Biochemist: The target is a bacterial YdhG-like domain-containing protein, with this sequence: MDSEIKTYNQQQEAGYKSICDLLSREIDRNLPEAEGKIWHSHPVWFLDGNPTVGYSKQKPGIRLMFWSGADFAEPGLNVIGKKFKDASIFYTDAAEVNTADLHRWLEKARDIQWDYKNLVKRKGRLERLK

The starting binder is a nanobody, numbered sequentially along its chain: QVQLQESGGGLVQAGGSLRLSCAASGRTFSLLDMGWFRQAPGKEREFVAAINSVRGITNYADSVKGRFTISRDNAKNTVYLQMNSLKPEDTAVYYCAALELPFGVSATLYWGQGTQVTVSS

Backbone model:
């Protein structure tokens, strides 16, 4: 696990720290090829430089977001992005994290990707990468 | 709000070199994906090169690959385009572009004013 991500998690209040520790552990385990770092002040994992999955503390709780999650056909990712293909879920307790769902979402994130890393090349138009 | 100002354009002989600079005004330069486009008279603005904010990954149009190099200096809020082995076909107005990609929010695309590059044969 990236040291800056570990620091981010340790700065959270105890309930939210438990959620963040669980999420980062499962992401590292299921996407070992991803590069994890702090990006826009939050933990984000990248596949070949493409933002893929991350989480952030928000007012309602810990938001888990998949940059391409709108195409996963996963009702549990119930907060859908308006302009892009992101989808999210909020957690307020670690017991709410369904690890079977998370495992399946991380598998889908590997195979279903919109090309965020090339948005400049495409003048802001988002295209499917794979 | 990001403002972009290109410089370094001019007249150069075929086979020559030029280096373009694009100075960005804004606190978020290190988070911007940057690129260069060009537009010849009567043609659509076309992609030349891009460099992302995450790992500095670069991408080039096929027509410039191996001749042009994009780079960035986050300390100076500046992106560069080193253009070598210039051809008359490279004659165009060159535009700097920037894009900020926040978490699940609309991306905003910013353009510079452009700088003329003329390559004489």
């Amino acid at each position: 696990m990236d040291s800056e991500i570990k620091t981010y998690n340790q700065q959270q209040e105890a309930g939210y720290k438990s959620i963040c520790d669980l999420l980062s552990r499962e992401i590292d385990r299921n996407l070992p090829e991803a590069e994890g770092k702090i990006w826009h002040s939050h933990p984000v994992w990248f596949l070949d430089g493409n933002p893929t999955v991350g989480y952030s503390k928000q007012k309602p709780g810990i938001r888990l977001m998949f940059w391409s999650g709108a195409d996963f056909a996963e009702p549990g990712l119930n907060v859908i992005g308006k302009k892009f293909k992101d989808a999210s879920i909020f957690y307020t307790d670690a017991a709410e994290v369904n690890t079977a769902d998370l495992h399946r979402w991380l598998e889908k994130a590997r195979d279903i990707q919109w090309d965020y890393k090339n948005l400049v090349k495409r003048k802001g138009r988002l295209e499917r990468l794979k | 709000q990001v403002q972009l100002q290109e410089s370094g354009g001019g007249l150069v002989q075929a086979g020559g070199s030029l280096r373009l600079s694009c100075a960005a005004s804004g606190r978020t330069f290190s988070l911007l994906d940057m690129g260069w486009f060009r537009q010849a008279p009567g043609k659509e603005r076309e992609f030349v090169a891009a460099i992302n904010s995450v790992r500095g990954i670069t991408n080039y149009a096929d027509s410039v690959k191996g001749r042009f190099t994009i780079s960035r200096d986050n300390a100076k809020n500046t992106v560069y385009l080193q253009m070598n082995s210039l051809k008359p076909e490279d004659t165009a107005v060159y535009y700097c572009a920037a894009l900020e990609l926040p978490f699940g929010v609309s991306a905003t695309l910013y353009w510079g004013q452009g700088t003329q590059v003329t390559v004489s044969s």

What does the site look like?

Structural biologist: The target offers aromatic and nonpolar side chains, including Trp39, Met65, Trp67 and Phe84, and a stretch from Tyr116 to Lys123 that mixes hydrophobic residues with lysines. All the structures and binding effects here are computed predictions, not laboratory measurements.

Biochemist: What happens with leucine in place of Asn52, in CDR2?

Structural biologist: Predicted affinity is about the same. Asn52 only grazes the target's Gly49, whereas leucine rests against its Lys117, but the backbone of binder Val54 loses a hydrogen bond to target Lys37. These changes may cancel out. The starting design remains our reference, meaning the best so far.

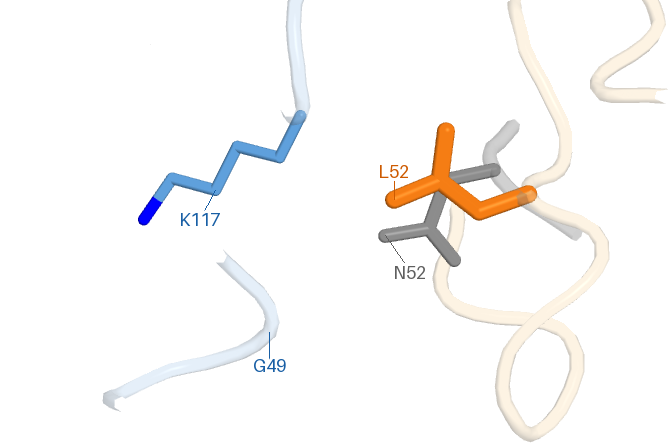
Leucine in place of Asn52 near target Gly49 and Lys117, with the old side chain gray, the new one orange and target residues blue. Here and below, any dashes link polar atoms that lie close in one sampled model; the text goes by what most predictions agree on, which may be fewer bonds.

Biochemist: And arginine in place of Gly104, in CDR3?

Structural biologist: Computed binding goes down. Glycine lies at the edge of target Met65; arginine reaches target Gln58, while binder Leu101 loses contact with target Phe84. The long side chain may disturb the loop's hydrophobic packing.

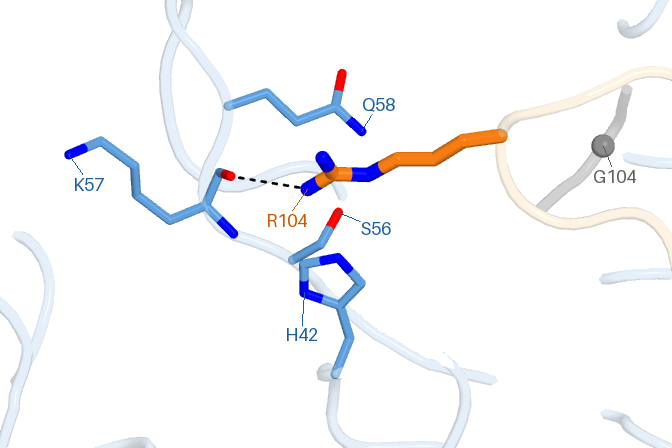
Arginine in place of Gly104 near target Ser56, Lys57 and Gln58, with the old binder laid onto the new pose.

Biochemist: What about isoleucine in place of Leu101 together with leucine in place of Phe103, in the same loop?

Structural biologist: Predicted affinity decreases sharply. Isoleucine keeps the target's Trp39 and Leu119 but loses Phe84, Tyr116 and the backbone hydrogen bond to His40. Leucine at 103 retains the target's His42 and Trp67 but trades Val44 and Met65 for His40. Binder Ser53 gains a hydrogen bond to target Trp39. Both replacements are hydrophobic, so shape probably matters, though their effects cannot be separated.

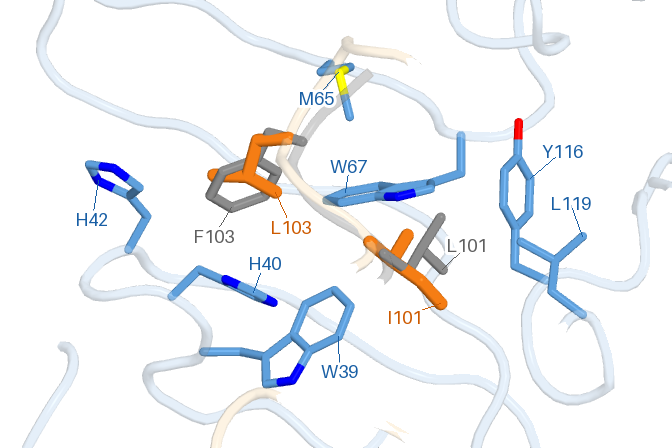
Isoleucine in place of Leu101 and leucine in place of Phe103, among target Trp39, His42, Trp67 and Leu119.

Biochemist: How does tryptophan in place of Ser106, further along CDR3, fare?

Structural biologist: Computed binding goes down steeply. Serine sits against target Lys83, but the variant cannot be placed reliably on the target. The large ring may not fit, although there are no dependable contacts to confirm that.

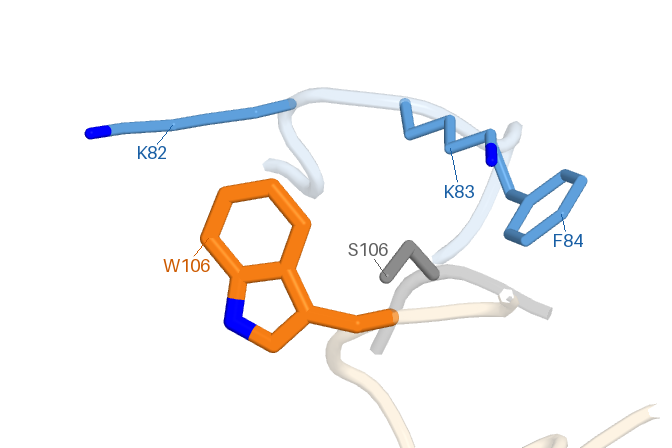
Tryptophan in place of Ser106, with target Lys82, Lys83 and Phe84.

Biochemist: Suppose CDR2 has glutamate in place of Arg55 and tyrosine in place of Asn59?

Structural biologist: There is a large decrease in predicted affinity. In the reference, Arg55 forms a salt bridge with target Glu35, and Asn59 hydrogen-bonds to target Asn118. The variant's binding position is uncertain. Repulsion between the glutamates is plausible, but the tyrosine could also be responsible.

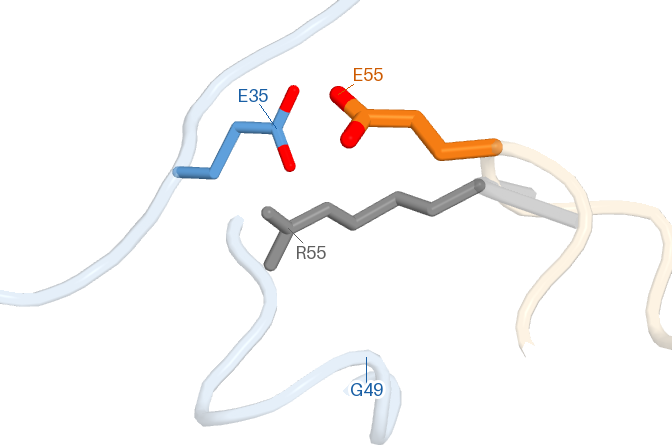
Glutamate in place of Arg55 near target Glu35 and Gly49, with the variant laid onto the earlier design's pose.

Biochemist: What does glycine in place of Val105 do in CDR3?

Structural biologist: Computed binding goes up, and this variant becomes the reference. Both residues merely brush target Phe84, and binder Ser106 loses its packing against target Lys83, so the contacts do not explain the gain. Glycine might let the loop bend more easily.

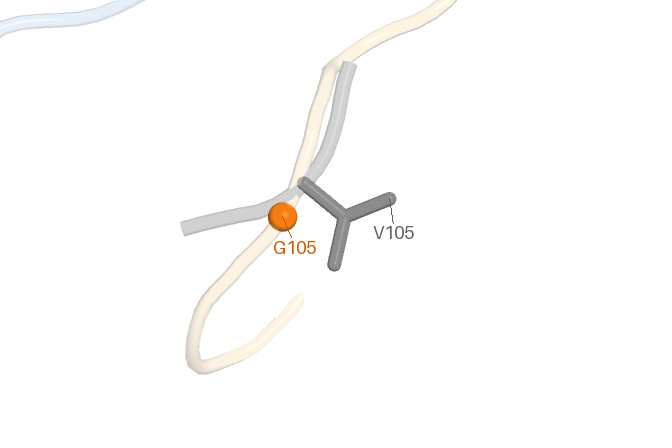
Glycine in place of Val105, with no target residue close enough to be drawn.

Biochemist: And alanine in place of Leu109, near the end of CDR3?

Structural biologist: Predicted affinity decreases greatly. Leucine lies against target Lys123, and with alanine no trustworthy arrangement of the complex emerges. Lysine has a long hydrocarbon stem, which a methyl group is probably too short to cover.

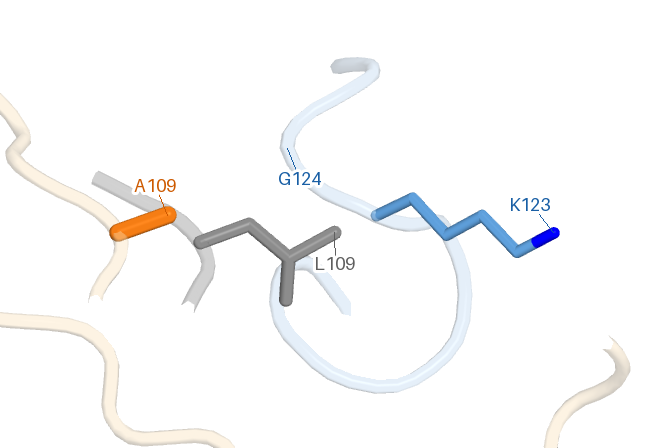
Alanine in place of Leu109, beside target Lys123 and Gly124.

Biochemist: In CDR1, what follows from aspartate in place of Leu31?

Structural biologist: Predicted affinity increases, so Asp31 joins Gly105 in the reference. Leucine simply leans on target His40. Aspartate contacts both Trp39 and His40 of the target, hydrogen-bonding through its backbone to His40 and through its side chain to that residue's backbone. A carboxylate suits an available backbone NH, which may anchor the loop.

Elsewhere, binder Ala50 meets target Val120, while binder Asn52 and Ser53 hydrogen-bond to the target's Lys117 backbone and Trp39, respectively. Binder Val54 gives up its bond to target Lys37.

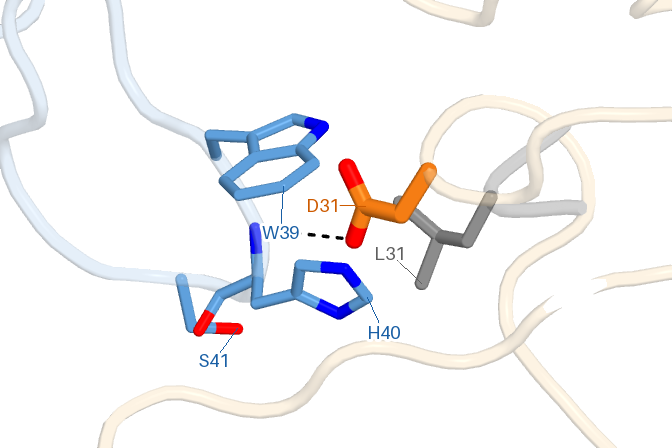
Aspartate in place of Leu31, beside target Trp39, His40 and Ser41.

Biochemist: What about tyrosine in place of that Asp31?

Structural biologist: Computed binding goes down a long way. Tyrosine still touches target Trp39 and His40, but the hydrogen bonds to His40 disappear, as does the one from binder Asn52 to target Lys117. Packing alone apparently cannot replace aspartate's polar interactions.

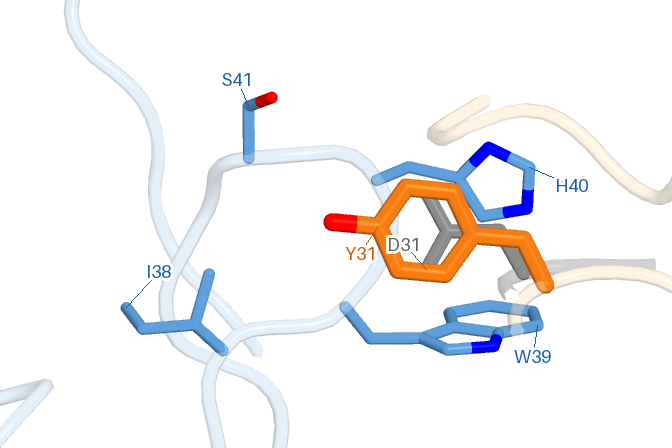
Tyrosine in place of Asp31, with target Ile38, Trp39, His40 and Ser41.

Biochemist: Back in CDR3, how does tryptophan in place of Phe103 compare?

Structural biologist: Predicted affinity decreases. In the current reference, phenylalanine nestles among the target's His42, Val44, Gly54, Tyr55, Ser56, Arg63, Met65 and Trp67. Tryptophan keeps all but Arg63, and binder Asn52 loses its bond to target Lys117. The pocket seems better matched to the smaller ring.

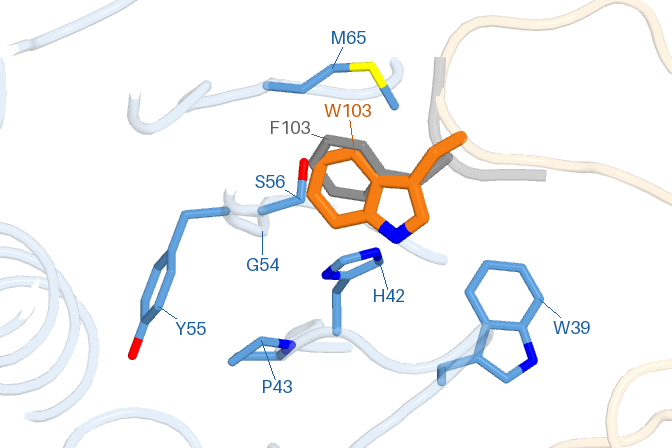
Tryptophan in place of Phe103, among target His42, Gly54, Tyr55, Ser56 and Met65.

Biochemist: And nearby, threonine in place of Glu100 with glutamine in place of Pro102?

Structural biologist: Computed binding goes down markedly. The original residues only skim target His40, and neither replacement makes a lasting contact. The bond from binder Asn52 to target Lys117 is again lost. Either original residue may help shape the loop that presents Leu101 and Phe103.

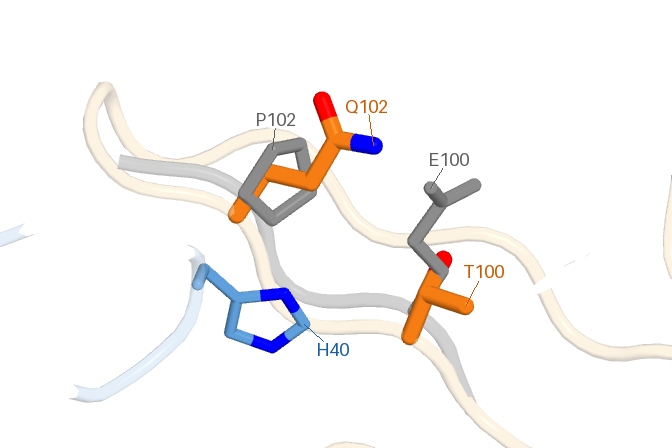
Threonine in place of Glu100 and glutamine in place of Pro102, near target His40.

Biochemist: What does methionine in place of Leu109 give?

Structural biologist: Predicted affinity holds roughly steady, and the reference keeps leucine. Methionine preserves the contact with target Lys123 and adds target Val120. Taken with the alanine variant, this suggests that a sufficiently long nonpolar side chain is what counts.

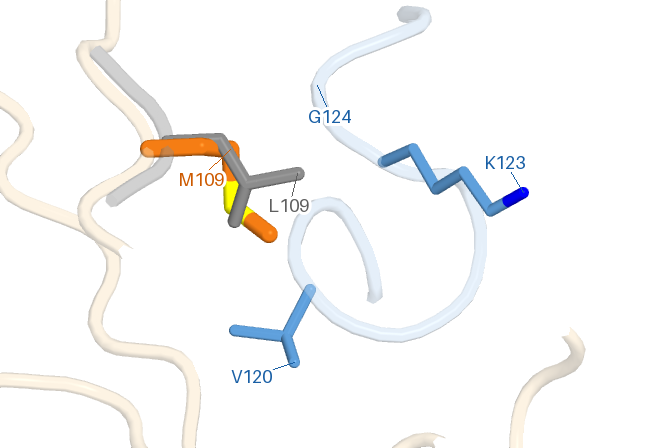
Methionine in place of Leu109, with target Val120, Lys123 and Gly124.

Biochemist: How about histidine in place of Asn59 plus methionine in place of Leu101?

Structural biologist: Computed binding is essentially unchanged, and neither is carried forward. Asn59 only grazes target Asn118 and Lys121 in this reference, whereas histidine hydrogen-bonds to Asn118. Methionine retains the target's Trp39, Tyr116 and Leu119 but loses Phe84 and the backbone bond to His40. A gain may offset a loss, or both substitutions may be neutral.

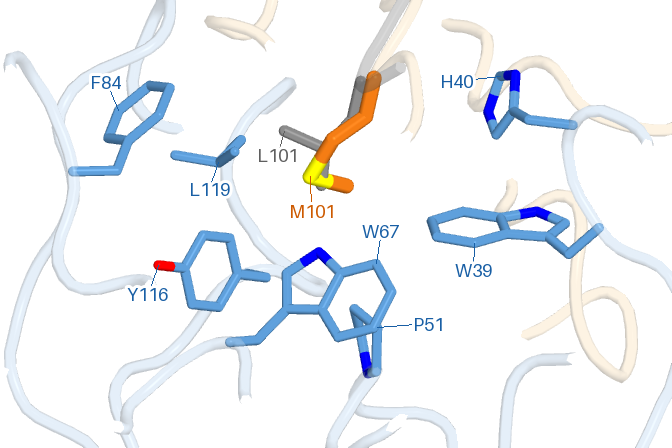
Methionine in place of Leu101, among target Trp39, His40, Phe84, Tyr116 and Leu119.

Biochemist: What happens with glycine in place of Arg55 and proline in place of Ser106?

Structural biologist: Predicted affinity increases, and both enter the reference. Glycine gives up the salt bridge and scarcely reaches target Glu35. Serine's faint contact with target Lys83 goes too, with proline making no persistent contact. The contacts do not account for the improvement; either substitution might favor a suitable loop conformation.

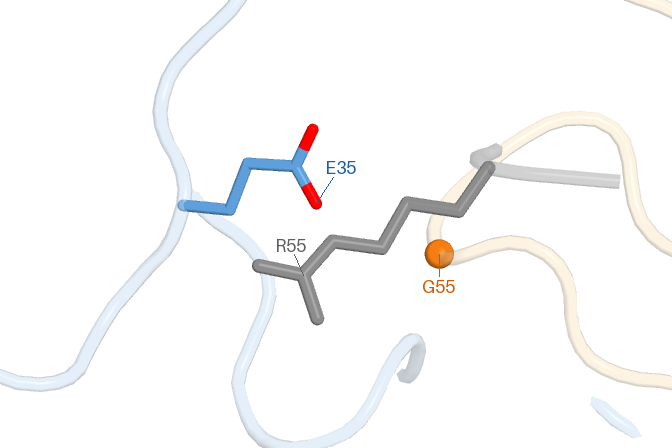
Glycine in place of Arg55, near target Glu35.

Biochemist: How does leucine in place of Ala50, in CDR2, fare alongside glutamine in place of Phe103?

Structural biologist: Predicted affinity decreases steeply. Alanine sits against target Val120, whereas leucine meets target Lys121 instead. Glutamine keeps the target's Gly54, Tyr55, Met65 and Trp67 but loses His42, Ser56 and Arg63, while binder Glu100 and Pro102 settle against target His40. A polar amide may fill the pocket poorly, though the extra bulk at 50 could also be to blame.

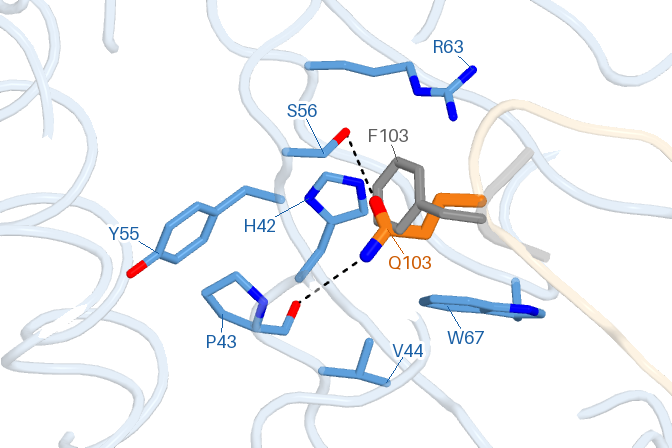
Glutamine in place of Phe103, among target His42, Tyr55, Ser56, Arg63 and Trp67.

Biochemist: And serine in place of Gly35, in CDR1, with leucine in place of Gly55?

Structural biologist: Computed binding goes down. Serine packs against target Val120 and leucine against target Glu35, which the glycines hardly touch. Binder Asp33, Val54 and Trp111 also gain contacts. However, binder Phe37 and Ala50 lose target Val120, and binder Asp31 loses a backbone hydrogen bond to target Trp39. Added bulk at either position may displace more useful interactions.

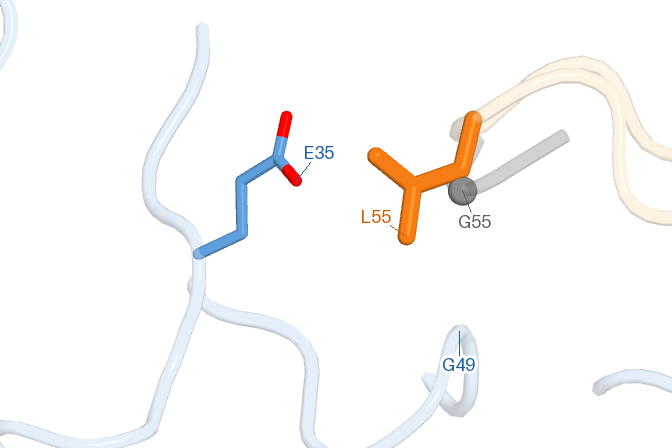
Leucine in place of Gly55, near target Glu35 and Gly49.

Biochemist: What about tyrosine in place of Pro102?

Structural biologist: Computed binding goes down sharply. Tyrosine rests against target His40, which proline only brushes, so the contacts do not explain the loss. Proline's constrained backbone may help hold its CDR3 neighbors, Leu101 and Phe103, in position.

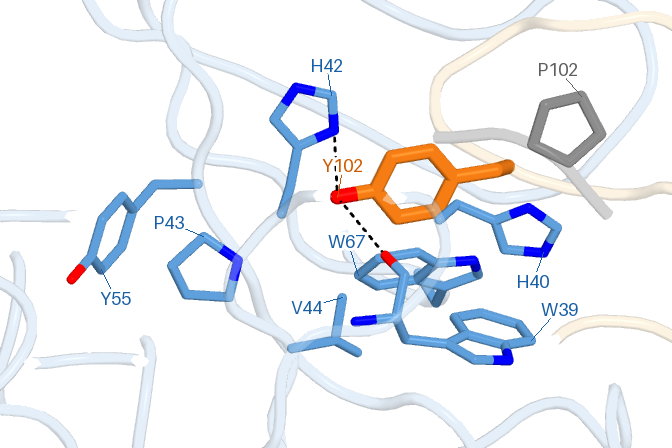
Tyrosine in place of Pro102, with target Trp39, His40 and His42.

Biochemist: Which design is best overall?

Structural biologist: The one carrying Asp31, Gly55, Gly105 and Pro106. Its predicted affinity is far above that of the start, and its interface is modelled with confidence. Its sequence is: QVQLQESGGGLVQAGGSLRLSCAASGRTFSDLDMGWFRQAPGKEREFVAAINSVGGITNYADSVKGRFTISRDNAKNTVYLQMNSLKPEDTAVYYCAALELPFGGPATLYWGQGTQVTVSS

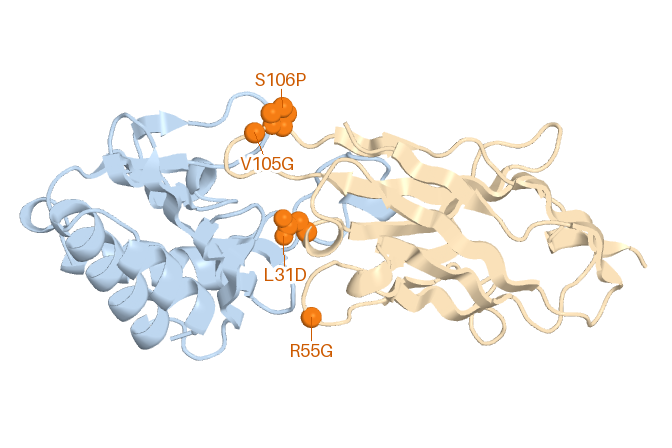
The whole final complex, with the target pale blue, the binder pale orange and the side chains that differ from the start as orange spheres.

Biochemist: So what does this target want from a binder?

Structural biologist: The predictions favor hydrophobic anchors in CDR3: leucine at 101 against the target's Trp39, Phe84, Tyr116 and Leu119, and phenylalanine at 103 in the pocket lined by its His42, Met65 and Trp67. They also favor leucine or methionine at 109, along target Lys123, and aspartate at 31, hydrogen-bonded to target His40. Binder framework residues Phe37, Arg45 and Phe47 meet the target's stretch from Val120 to Lys123, though no variant tests them.

Around these anchors, the predictions prefer proline at 102, glycine at 104 and 105, and Gly55 paired with Pro106, perhaps for loop shape. They argue against tyrosine at 31 or 102, tryptophan at 103 or 106, arginine at 104 and alanine at 109.